# Designing an antibody Fv against a Bacillales phosphoesterase

The surface covered by this antibody Fv consisted mostly of loops, with a few strand and helix residues, and mixed hydrophobic side chains with charges of both signs. It belongs to the putative phosphoesterase SAMN04488137_0998 from Bacillales. All structures and binding effects described here were predicted by computation, and none was measured.

Target sequence: MNYGIAIFPSTDLKDKINSYRKRYDPHYSIIDPHITLKDPFVASDSEINEIVSYIENVAKTSPPIKIHISRVSSFHPVNNVIYLKVNNTEELSSLHEKLYEGPLQHEHPYNFVPHLTLAQKLSDVEHADVLERLKMVEAEYEETVHEFHLLKRDEESDRWNIYKTFTLGKEA

Starting Fv: VH: QVQLQQPGAELVMPGASVKLSCKASGYTFTRRFMHWVKQRPGEGLEWIGEIFPESGRTNDNQKFKGKATLTVDKSSSTAYMQLSSLTSEDSAVYYCARASLYGLGGETIDYWGQGTSVTVSS VL: DIQMTQSPSSLSASLGGKVTITCKASQDIVRNLAWYQHKPGKGPRLLIHYANTLEPGIPSRFSGSGSGRDYSFSISNLEPVDIATYYCLQSFSPATFGAGTKLELK

Backbone model:
């Protein structure tokens, strides 16, 4: 069974992001706007109980997370993905690292680049055109989130649904 | 239950064009990219391009620009690839293949048709 | 385009043995790497996506690993049904296959 761990932003921010994703992101219908904290991994039904207990402990000892968006950016030329750049704060980085420890000790990504995708799967020509349009979007924004989610992929619908929500603890 | 139905073989003349079909069933056709892949006899797999059926948007391998044109018919859940100005270099098996739909990780190809063998004869 | 260098081009191994195949990308592909099995007369079959995630129904004797530019794929406890050609595919931008590895039994 495929699981992943992500932050969902507020409804207002999700709605704004989705106004672009409807047109530019083929994944619009299978997952909400999100910041990925842990890449997809496989776990059995018996393994997931230990994983949930571990995540509960991580959440209790982790402060709320500030989502601070500074600008629209792109991974071009490495990848034709356009995104809202999320500042990688100490709190966000620490949460990410803890989600690769213990029963979640999977291959750690080389760099953690927190972001909210606006567009992906673009050709080079489309990327240039869409990036010019999206650069005009005022992106400076911040909010604080108090939860993050363990998601489970439904193989029939391809949708990523919330399996469990975890409440972040006290501010550090 | 997912099926990508392709004709088994096409025999075509040099200089002509051919339009290869790929009829999809068992999933929502418009939600997934459709890929096309070429394999010449005794050679490896070569990516031609992909099309998003909902919008008709394509991402193409520059090597096949002017050679391959990807289209879809949403009402019949059918993807098409037209090959133009055929030469012996175009004799190959051509696969259609469905993209995975994997919102948290790298998208790839998760289901393949059986391929159409195109022979360009003199 | 991202170039994929797959090694070896062919290999022979004994039943019950282990083989390892590698793919090296010309740039970081951030684990956007899949492994396929291809048998004559059939379409390719996805075995592993995202470098190390086994597809449903694929036996656990298949495995993948790697990050950055360097990826590997292994089959342990080789069975006769594993005779095939194996390909890596990067899907980071745009899609590119490795040249393939033909697996034969000794």
């Amino acid at each position: 069974m495929n699981y992943g761990i992500a932050i969902f932003p507020s409804t207002d921010l999700k709605d704004k992001i989705n106004s672009y994703r409807k047109r530019y992101d083929p994944h619009y219908s299978i997952i909400d706007p999100h910041i990925t904290l842990k890449d997809p991994f496989v776990a059995s039904d018996s393994e997931i109980n230990e994983i949930v207990s571990y995540i509960e402990n991580v959440a209790k000892t982790s402060p709320p997370i500030k989502i601070h968006i500074s600008r629209v950016s792109s991974f071009h030329p490495v990848n034709n993905v356009i995104y809202l750049k999320v500042n990688n704060t100490e709190e966000l980085s620490s949460l990410h690292e803890k989600l690769y420890e213990g029963p979640l000790q999977h291959e750690h990504p080389y760099n953690f680049v927190p972001h909210l995708t606006l567009a992906q799967k673009l050709s080079d020509v489309e990327h240039a055109d869409v990036l010019e349009r999206l650069k005009m979007v005022e992106a400076e924004y911040e909010e604080t989130v108090h939860e993050f989610h363990l998601l489970k992929r439904d193989e029939e619908s391809d949708r990523w649904n919330i399996y469990k929500t975890f409440t972040l603890g006290k501010e550090a | 239950q997912v099926q990508l139905q392709q004709p088994g073989a096409e025999l075509v003349m040099p200089g002509a064009s051919v339009k290869l079909s790929c009829k999809a069933s068992g999933y929502t056709f418009t939600r997934r990219f459709m890929h096309w892949v070429k394999q010449r006899p005794g050679e490896g797999l070569e990516w031609i391009g992909e099309i998003f059926p909902e919008s008709g948007r394509t991402n193409d391998n520059q090597k096949f620009k002017g050679k391959a044109t990807l289209t879809v018919d949403k009402s019949s859940s059918t993807a098409y690839m037209q090959l133009s100005s055929l030469t012996s270099e175009d004799s190959a098996v051509y696969y259609c293949a469905r993209a995975s739909l994997y919102g948290l990780g790298g998208e790839t190809i998760d289901y393949w048709g059986q391929g159409t063998s195109v022979t360009v004869s003199s | 385009d991202i170039q994929m260098t797959q090694s070896p081009s062919s290999l022979s191994a004994s039943l019950g043995g282990k083989v390892t195949i590698t793919c090296k990308a010309s740039q970081d592909i951030v684990r956007n790497l899949a492994w396929y099995q291809h048998k004559p007369g059939k379409g390719p079959r996805l075995l592993i996506h995202y470098a190390n995630t086994l597809e449903p129904g694929i036996p656990s004797r298949f495995s993948g690993s790697g990050s950055g530019r360097d990826y590997s794929f292994s089959i342990s406890n080789l069975e006769p049904v594993d005779i095939a050609t194996y390909y890596c595919l990067q899907s980071f931008s745009p899609a590119t296959f490795g040249a393939g590895t033909k697996l034969e039994l000794k």

Residues are numbered sequentially along each chain, without an antibody numbering scheme. Each candidate was built from, and compared with, the best design so far, called the template.

## The light-chain loops and CDR-H3

The first candidate, light-chain Q27W+Y50F+S93N, ranked far higher than the starting design and became the template. In CDR-L3, Asn93 hydrogen-bonded to the backbone of target Val78, which serine had only grazed. In CDR-L2, Phe50 gave up tyrosine's hydrogen bond to target Asp39 but still lay against Asp39 and Pro40. Trp27 in CDR-L1 made no lasting contact. The new backbone bond may have helped, although no edit was tested alone.

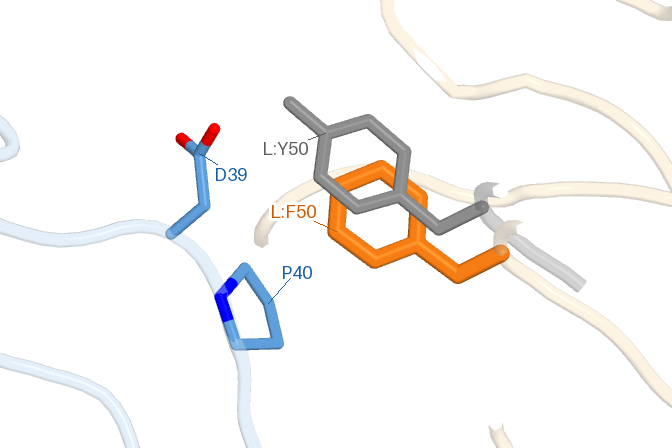
Light-chain Y50F beside target Asp39 and Pro40, with the old side chain gray, the new one orange and target residues blue. Dashes in these pictures mark polar contacts in a single prediction; the text goes by what most predictions agree on, which may be fewer bonds.

Heavy-chain L101F, in CDR-H3, was a poorer predicted binder. Leucine had touched target Ile30 and Asp158 and formed a backbone hydrogen bond to Arg153. Phenylalanine kept only Ile30 and added His27, while heavy-chain Glu107 exchanged target His27 for a salt bridge with Lys121. The ring probably fitted less well and shifted the loop.

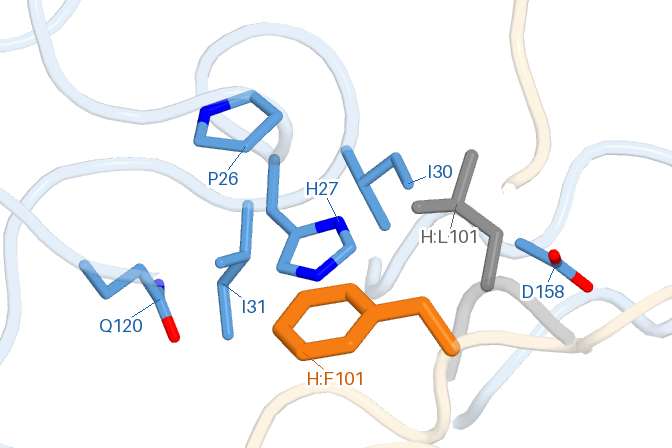
Heavy-chain L101F among target His27, Ile30 and Asp158.

Heavy-chain Y102L with light-chain R31G+F50Y was far inferior by the score. Leu102 kept the backbone bond to target Trp160 and gained His27 and Ile30. However, light-chain Gly31 lost arginine's contact with target Glu107, and the restored Tyr50 merely brushed target Pro40 and Pro109. Some CDR-H2 contacts also disappeared, suggesting that the losses outweighed the new packing.

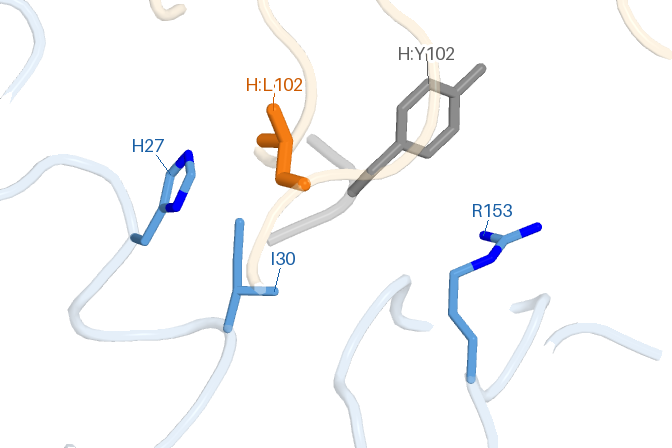
Heavy-chain Y102L with target His27, Ile30 and Arg153.

## CDR-H2 and the neighboring loops

Heavy-chain R57Y+N59Q+L101H ranked far lower, and no reliable binding pose emerged. In the template, Arg57 had formed a salt bridge with target Glu126 and a hydrogen bond to the Lys121 backbone, while Asn59 bonded to the backbone of target Ser123. Tyrosine cannot supply that charge, and histidine made position 101 more polar beside target Ile30. Any of these changes could have contributed.

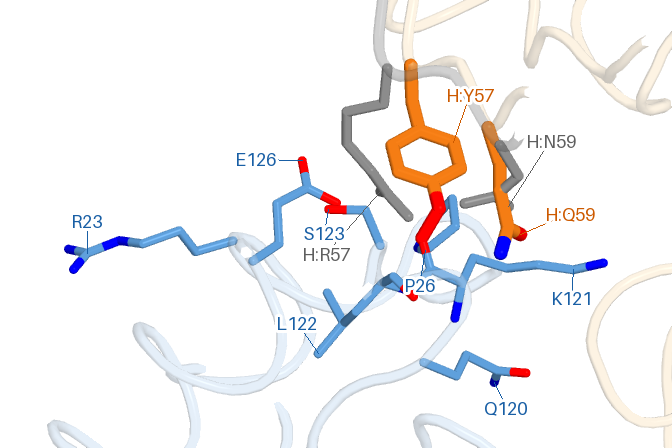
Heavy-chain R57Y+N59Q near target Lys121, Ser123 and Glu126.

By the score, light-chain F92L was inferior to the template. Leucine still touched target Val78 and Asn79, but the backbone bond to Asn79 vanished, as did the bond from light-chain Asn93 to Val78. The aromatic ring apparently helped hold CDR-L3 in register with this target loop.

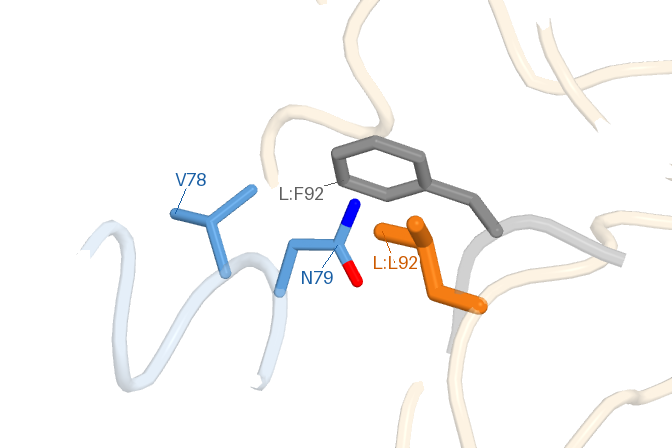
Light-chain F92L against target Val78 and Asn79.

Combining heavy-chain Y102L+G103P with light-chain T53K gave a far poorer predicted binder that could not be placed with confidence. Heavy-chain Gly103 had sat loosely near target His27, Ile30, Ile31 and Trp160, and light-chain Thr53 near target Asn2 and Val42. Proline restricts the backbone and may have distorted CDR-H3, but its effect was not isolated.

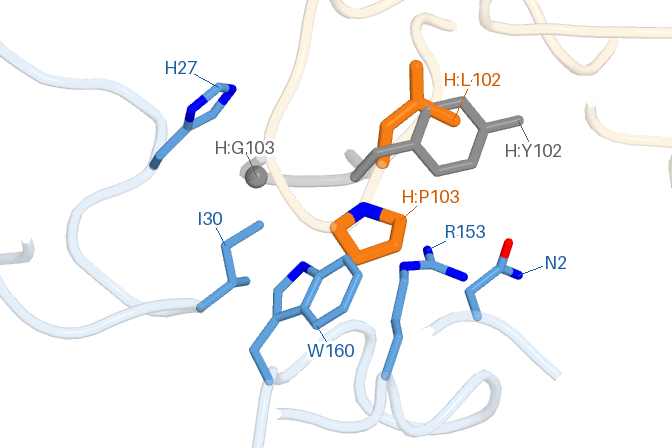
Heavy-chain Y102L+G103P, laid onto the template's pose, near target His27, Ile30, Arg153 and Trp160.

Light-chain F50L+T53R, both in CDR-L2, ranked far lower. Arg53 reached further than threonine, bonding to the backbone of target Pro40 and touching Phe41. Leu50, however, scarcely reached Pro40, whereas phenylalanine had covered both Asp39 and Pro40. The added contacts seemingly did not compensate for the missing ring.

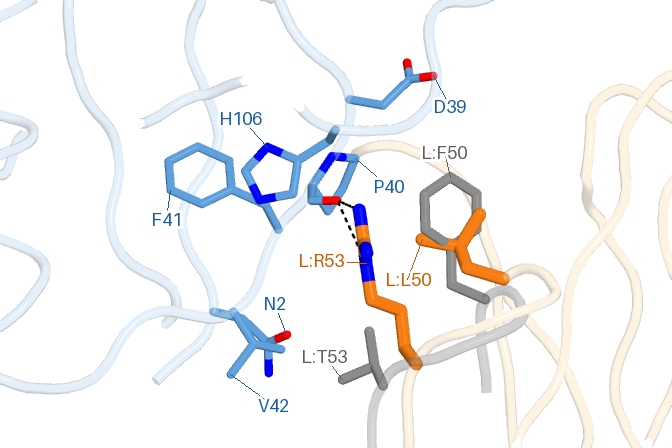
Light-chain F50L+T53R beside target Asp39, Pro40 and Phe41.

## The heavy-chain face from Pro26 to Ser123

Heavy-chain N59I+G103A was superior by the score and became the template. Ile59 traded the hydrogen bond to target Ser123 for packing along Lys121, Leu122 and Ser123. The methyl group of Ala103 settled against target His27 and Ile30, which glycine had hardly reached. Both edits added nonpolar contact, a plausible source of the gain, though their shares are unknown.

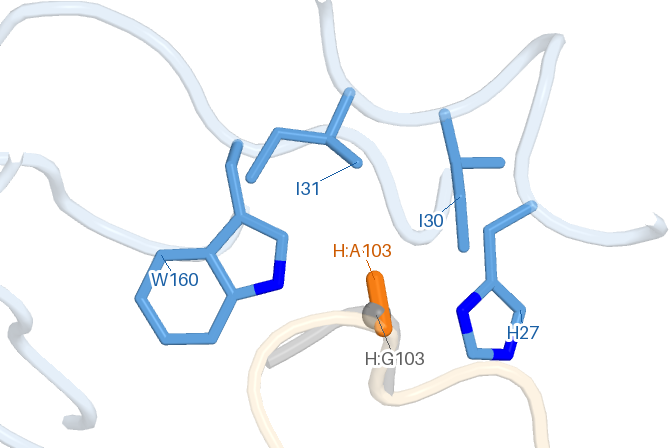
Heavy-chain G103A with target His27, Ile30, Ile31 and Trp160.

Heavy-chain F33D+A103F ranked far lower and yielded no dependable pose. Phe33 in CDR-H1 had rested on target Pro26 and Lys121. Aspartate replaced that ring with a charge, while phenylalanine at 103 demanded much more room than alanine. Lost packing and crowding were both possible causes.

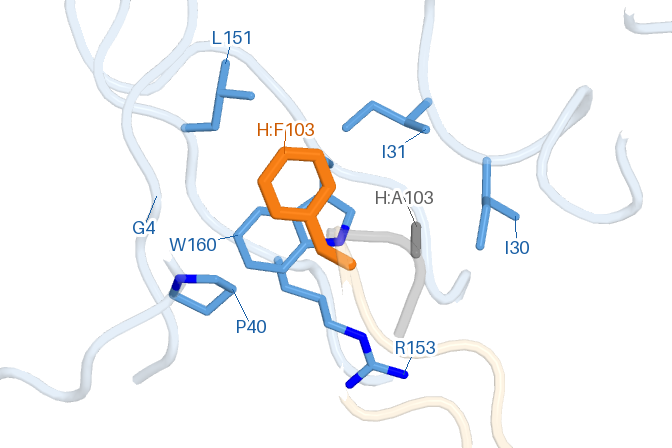
Heavy-chain A103F, laid onto the template's pose, among target Ile30, Ile31, Pro40 and Trp160.

The candidate carrying heavy-chain E50D+T58Y+L101V was a far poorer predicted binder, with an uncertain pose. Shortening Glu50 may have weakened its salt bridge with target Lys121, and valine had less reach than leucine toward target Ile30 and Asp158. Tyrosine also added bulk where Thr58 had only skimmed target Ser123 and Glu126.

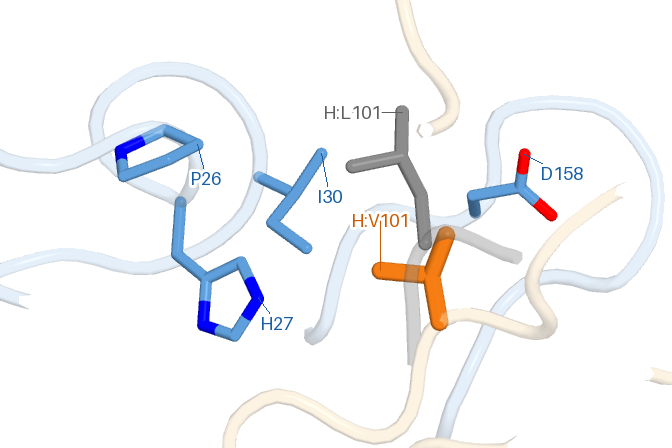
Heavy-chain L101V near target Ile30 and Asp158.

Heavy-chain F33P+F52Q+Y102L proved far inferior by the score. Pro33 lost phenylalanine's contacts with target Pro26 and Lys121. Gln52 still touched Pro26, and Leu102 retained tyrosine's contacts with target Arg153 and Trp160. Position 33 showed the clearest loss, but three aromatic rings had been removed together.

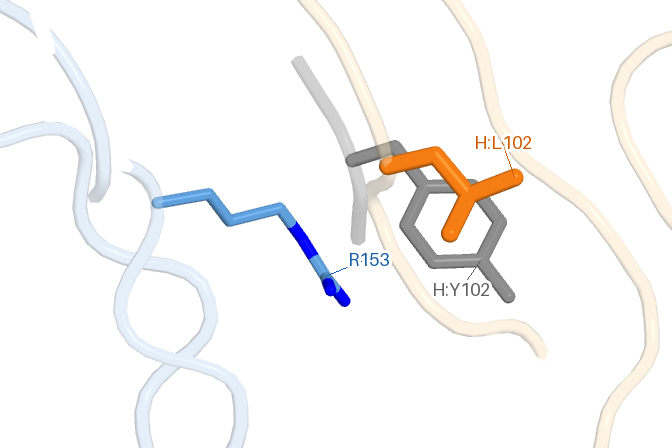
Heavy-chain Y102L beside target Arg153.

With heavy-chain F33W+E107N, the Fv ranked far lower. Trp33 still met target Pro26 and Lys121. Asn107 kept the hydrogen bond to target His27 but lacked glutamate's packing and charge, and heavy-chain Ile59 lost target Leu122. These modest contact changes did not readily explain so large a drop.

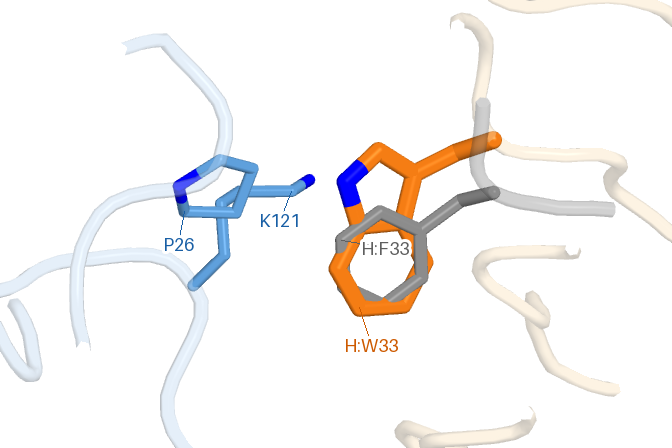
Heavy-chain F33W against target Pro26 and Lys121.

## CDR-H3 beside His27

Heavy-chain A103R gave a far poorer predicted binder with no credible pose. A long, charged side chain had replaced the methyl group lying against target His27 and Ile30. Together with the proline and phenylalanine candidates, this suggested a tight, largely nonpolar site.

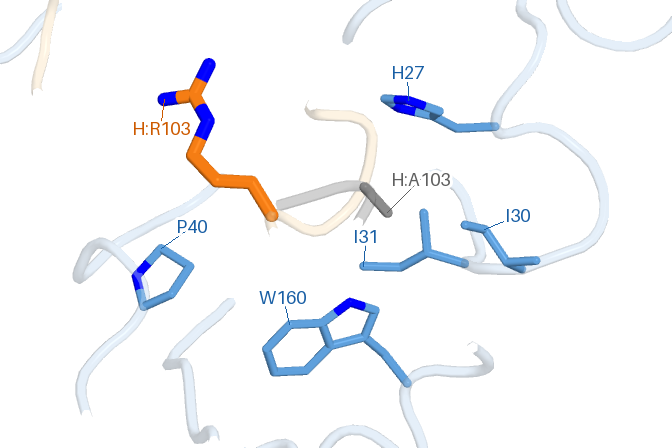
Heavy-chain A103R, laid onto the template's pose, among target His27, Ile30, Ile31 and Trp160.

Heavy-chain E107D ranked higher and became the template. Like glutamate, aspartate both hydrogen-bonded to target His27 and lay against it, so the contacts did not explain the gain. A shorter acid has less flexibility to lose on binding, which may have helped.

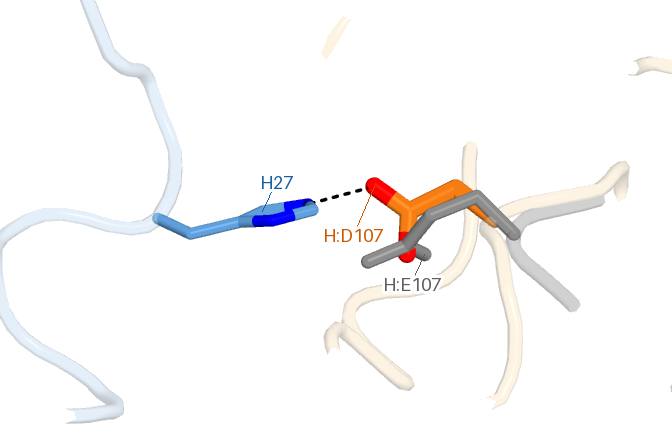
Heavy-chain E107D beside target His27.

Heavy-chain L101H+L104H+D107S was far inferior by the score, and its placement was unreliable. Leu104 had nestled among target Ile31, His34, Pro40 and Trp160, and Leu101 against target Ile30 and Asp158. Histidines probably suited these largely hydrophobic sites poorly, while serine removed the acid beside target His27.

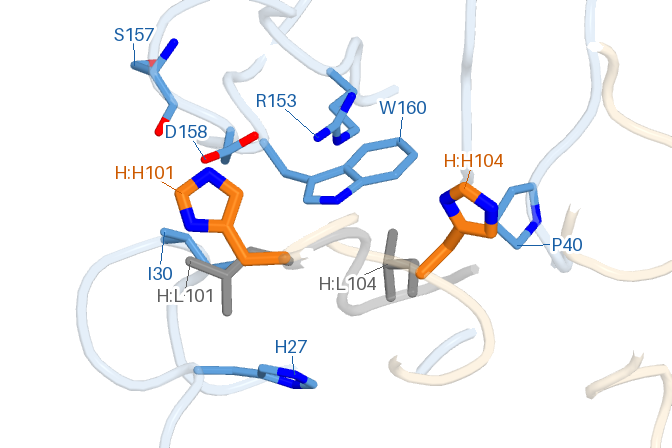
Heavy-chain L101H+L104H, laid onto the template's pose, near target Ile30, Pro40, Asp158 and Trp160.

## What the target wants from a binder

The best design carried heavy-chain N59I+G103A+E107D and light-chain Q27W+Y50F+S93N. It ranked far higher than the start and had a confidently predicted interface, in which light-chain Trp27 now touched target Val78.

Final Fv: VH: QVQLQQPGAELVMPGASVKLSCKASGYTFTRRFMHWVKQRPGEGLEWIGEIFPESGRTIDNQKFKGKATLTVDKSSSTAYMQLSSLTSEDSAVYYCARASLYALGGDTIDYWGQGTSVTVSS VL: DIQMTQSPSSLSASLGGKVTITCKASWDIVRNLAWYQHKPGKGPRLLIHFANTLEPGIPSRFSGSGSGRDYSFSISNLEPVDIATYYCLQSFNPATFGAGTKLELK

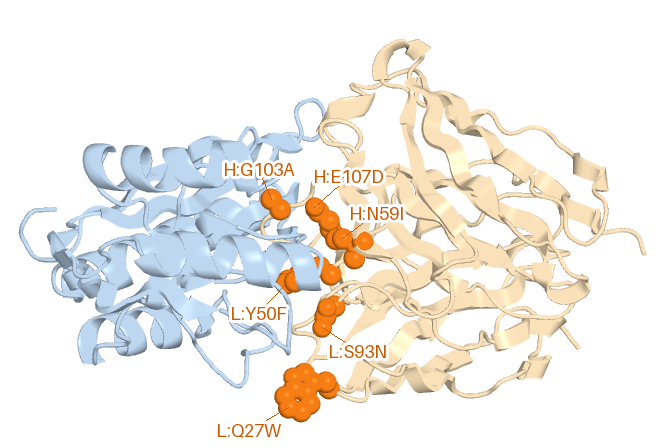
The final complex, with the target pale blue, the binder pale orange and side chains that differ from the start as orange spheres.

The predictions favored a closely fitted CDR-H3, with heavy-chain Leu101 and a small Ala103 against target Ile30, Leu104 among target Ile31, Pro40 and Trp160, and a short acid at 107 beside target His27. Heavy-chain Tyr102 was retained against target Arg153, although its replacement was never tested alone.

Around this core, the favored design paired heavy-chain Arg32, Glu50 and Arg57 with target Asp158, Lys121 and Glu126, respectively. Heavy-chain Phe33, Phe52 and Ile59 supplied nonpolar cover for target Pro26 and Lys121 through Ser123. Light-chain Phe50 covered target Asp39 and Pro40, while light-chain Phe92 and Asn93 offered a ring and hydrogen bonds to the target loop around Val78.

Single edits argued against arginine at heavy-chain 103, phenylalanine at heavy-chain 101 and leucine at light-chain 92. Less directly, the combined edits counseled against disturbing the salt bridges, replacing the interface phenylalanines or putting polar residues in place of the CDR-H3 leucines.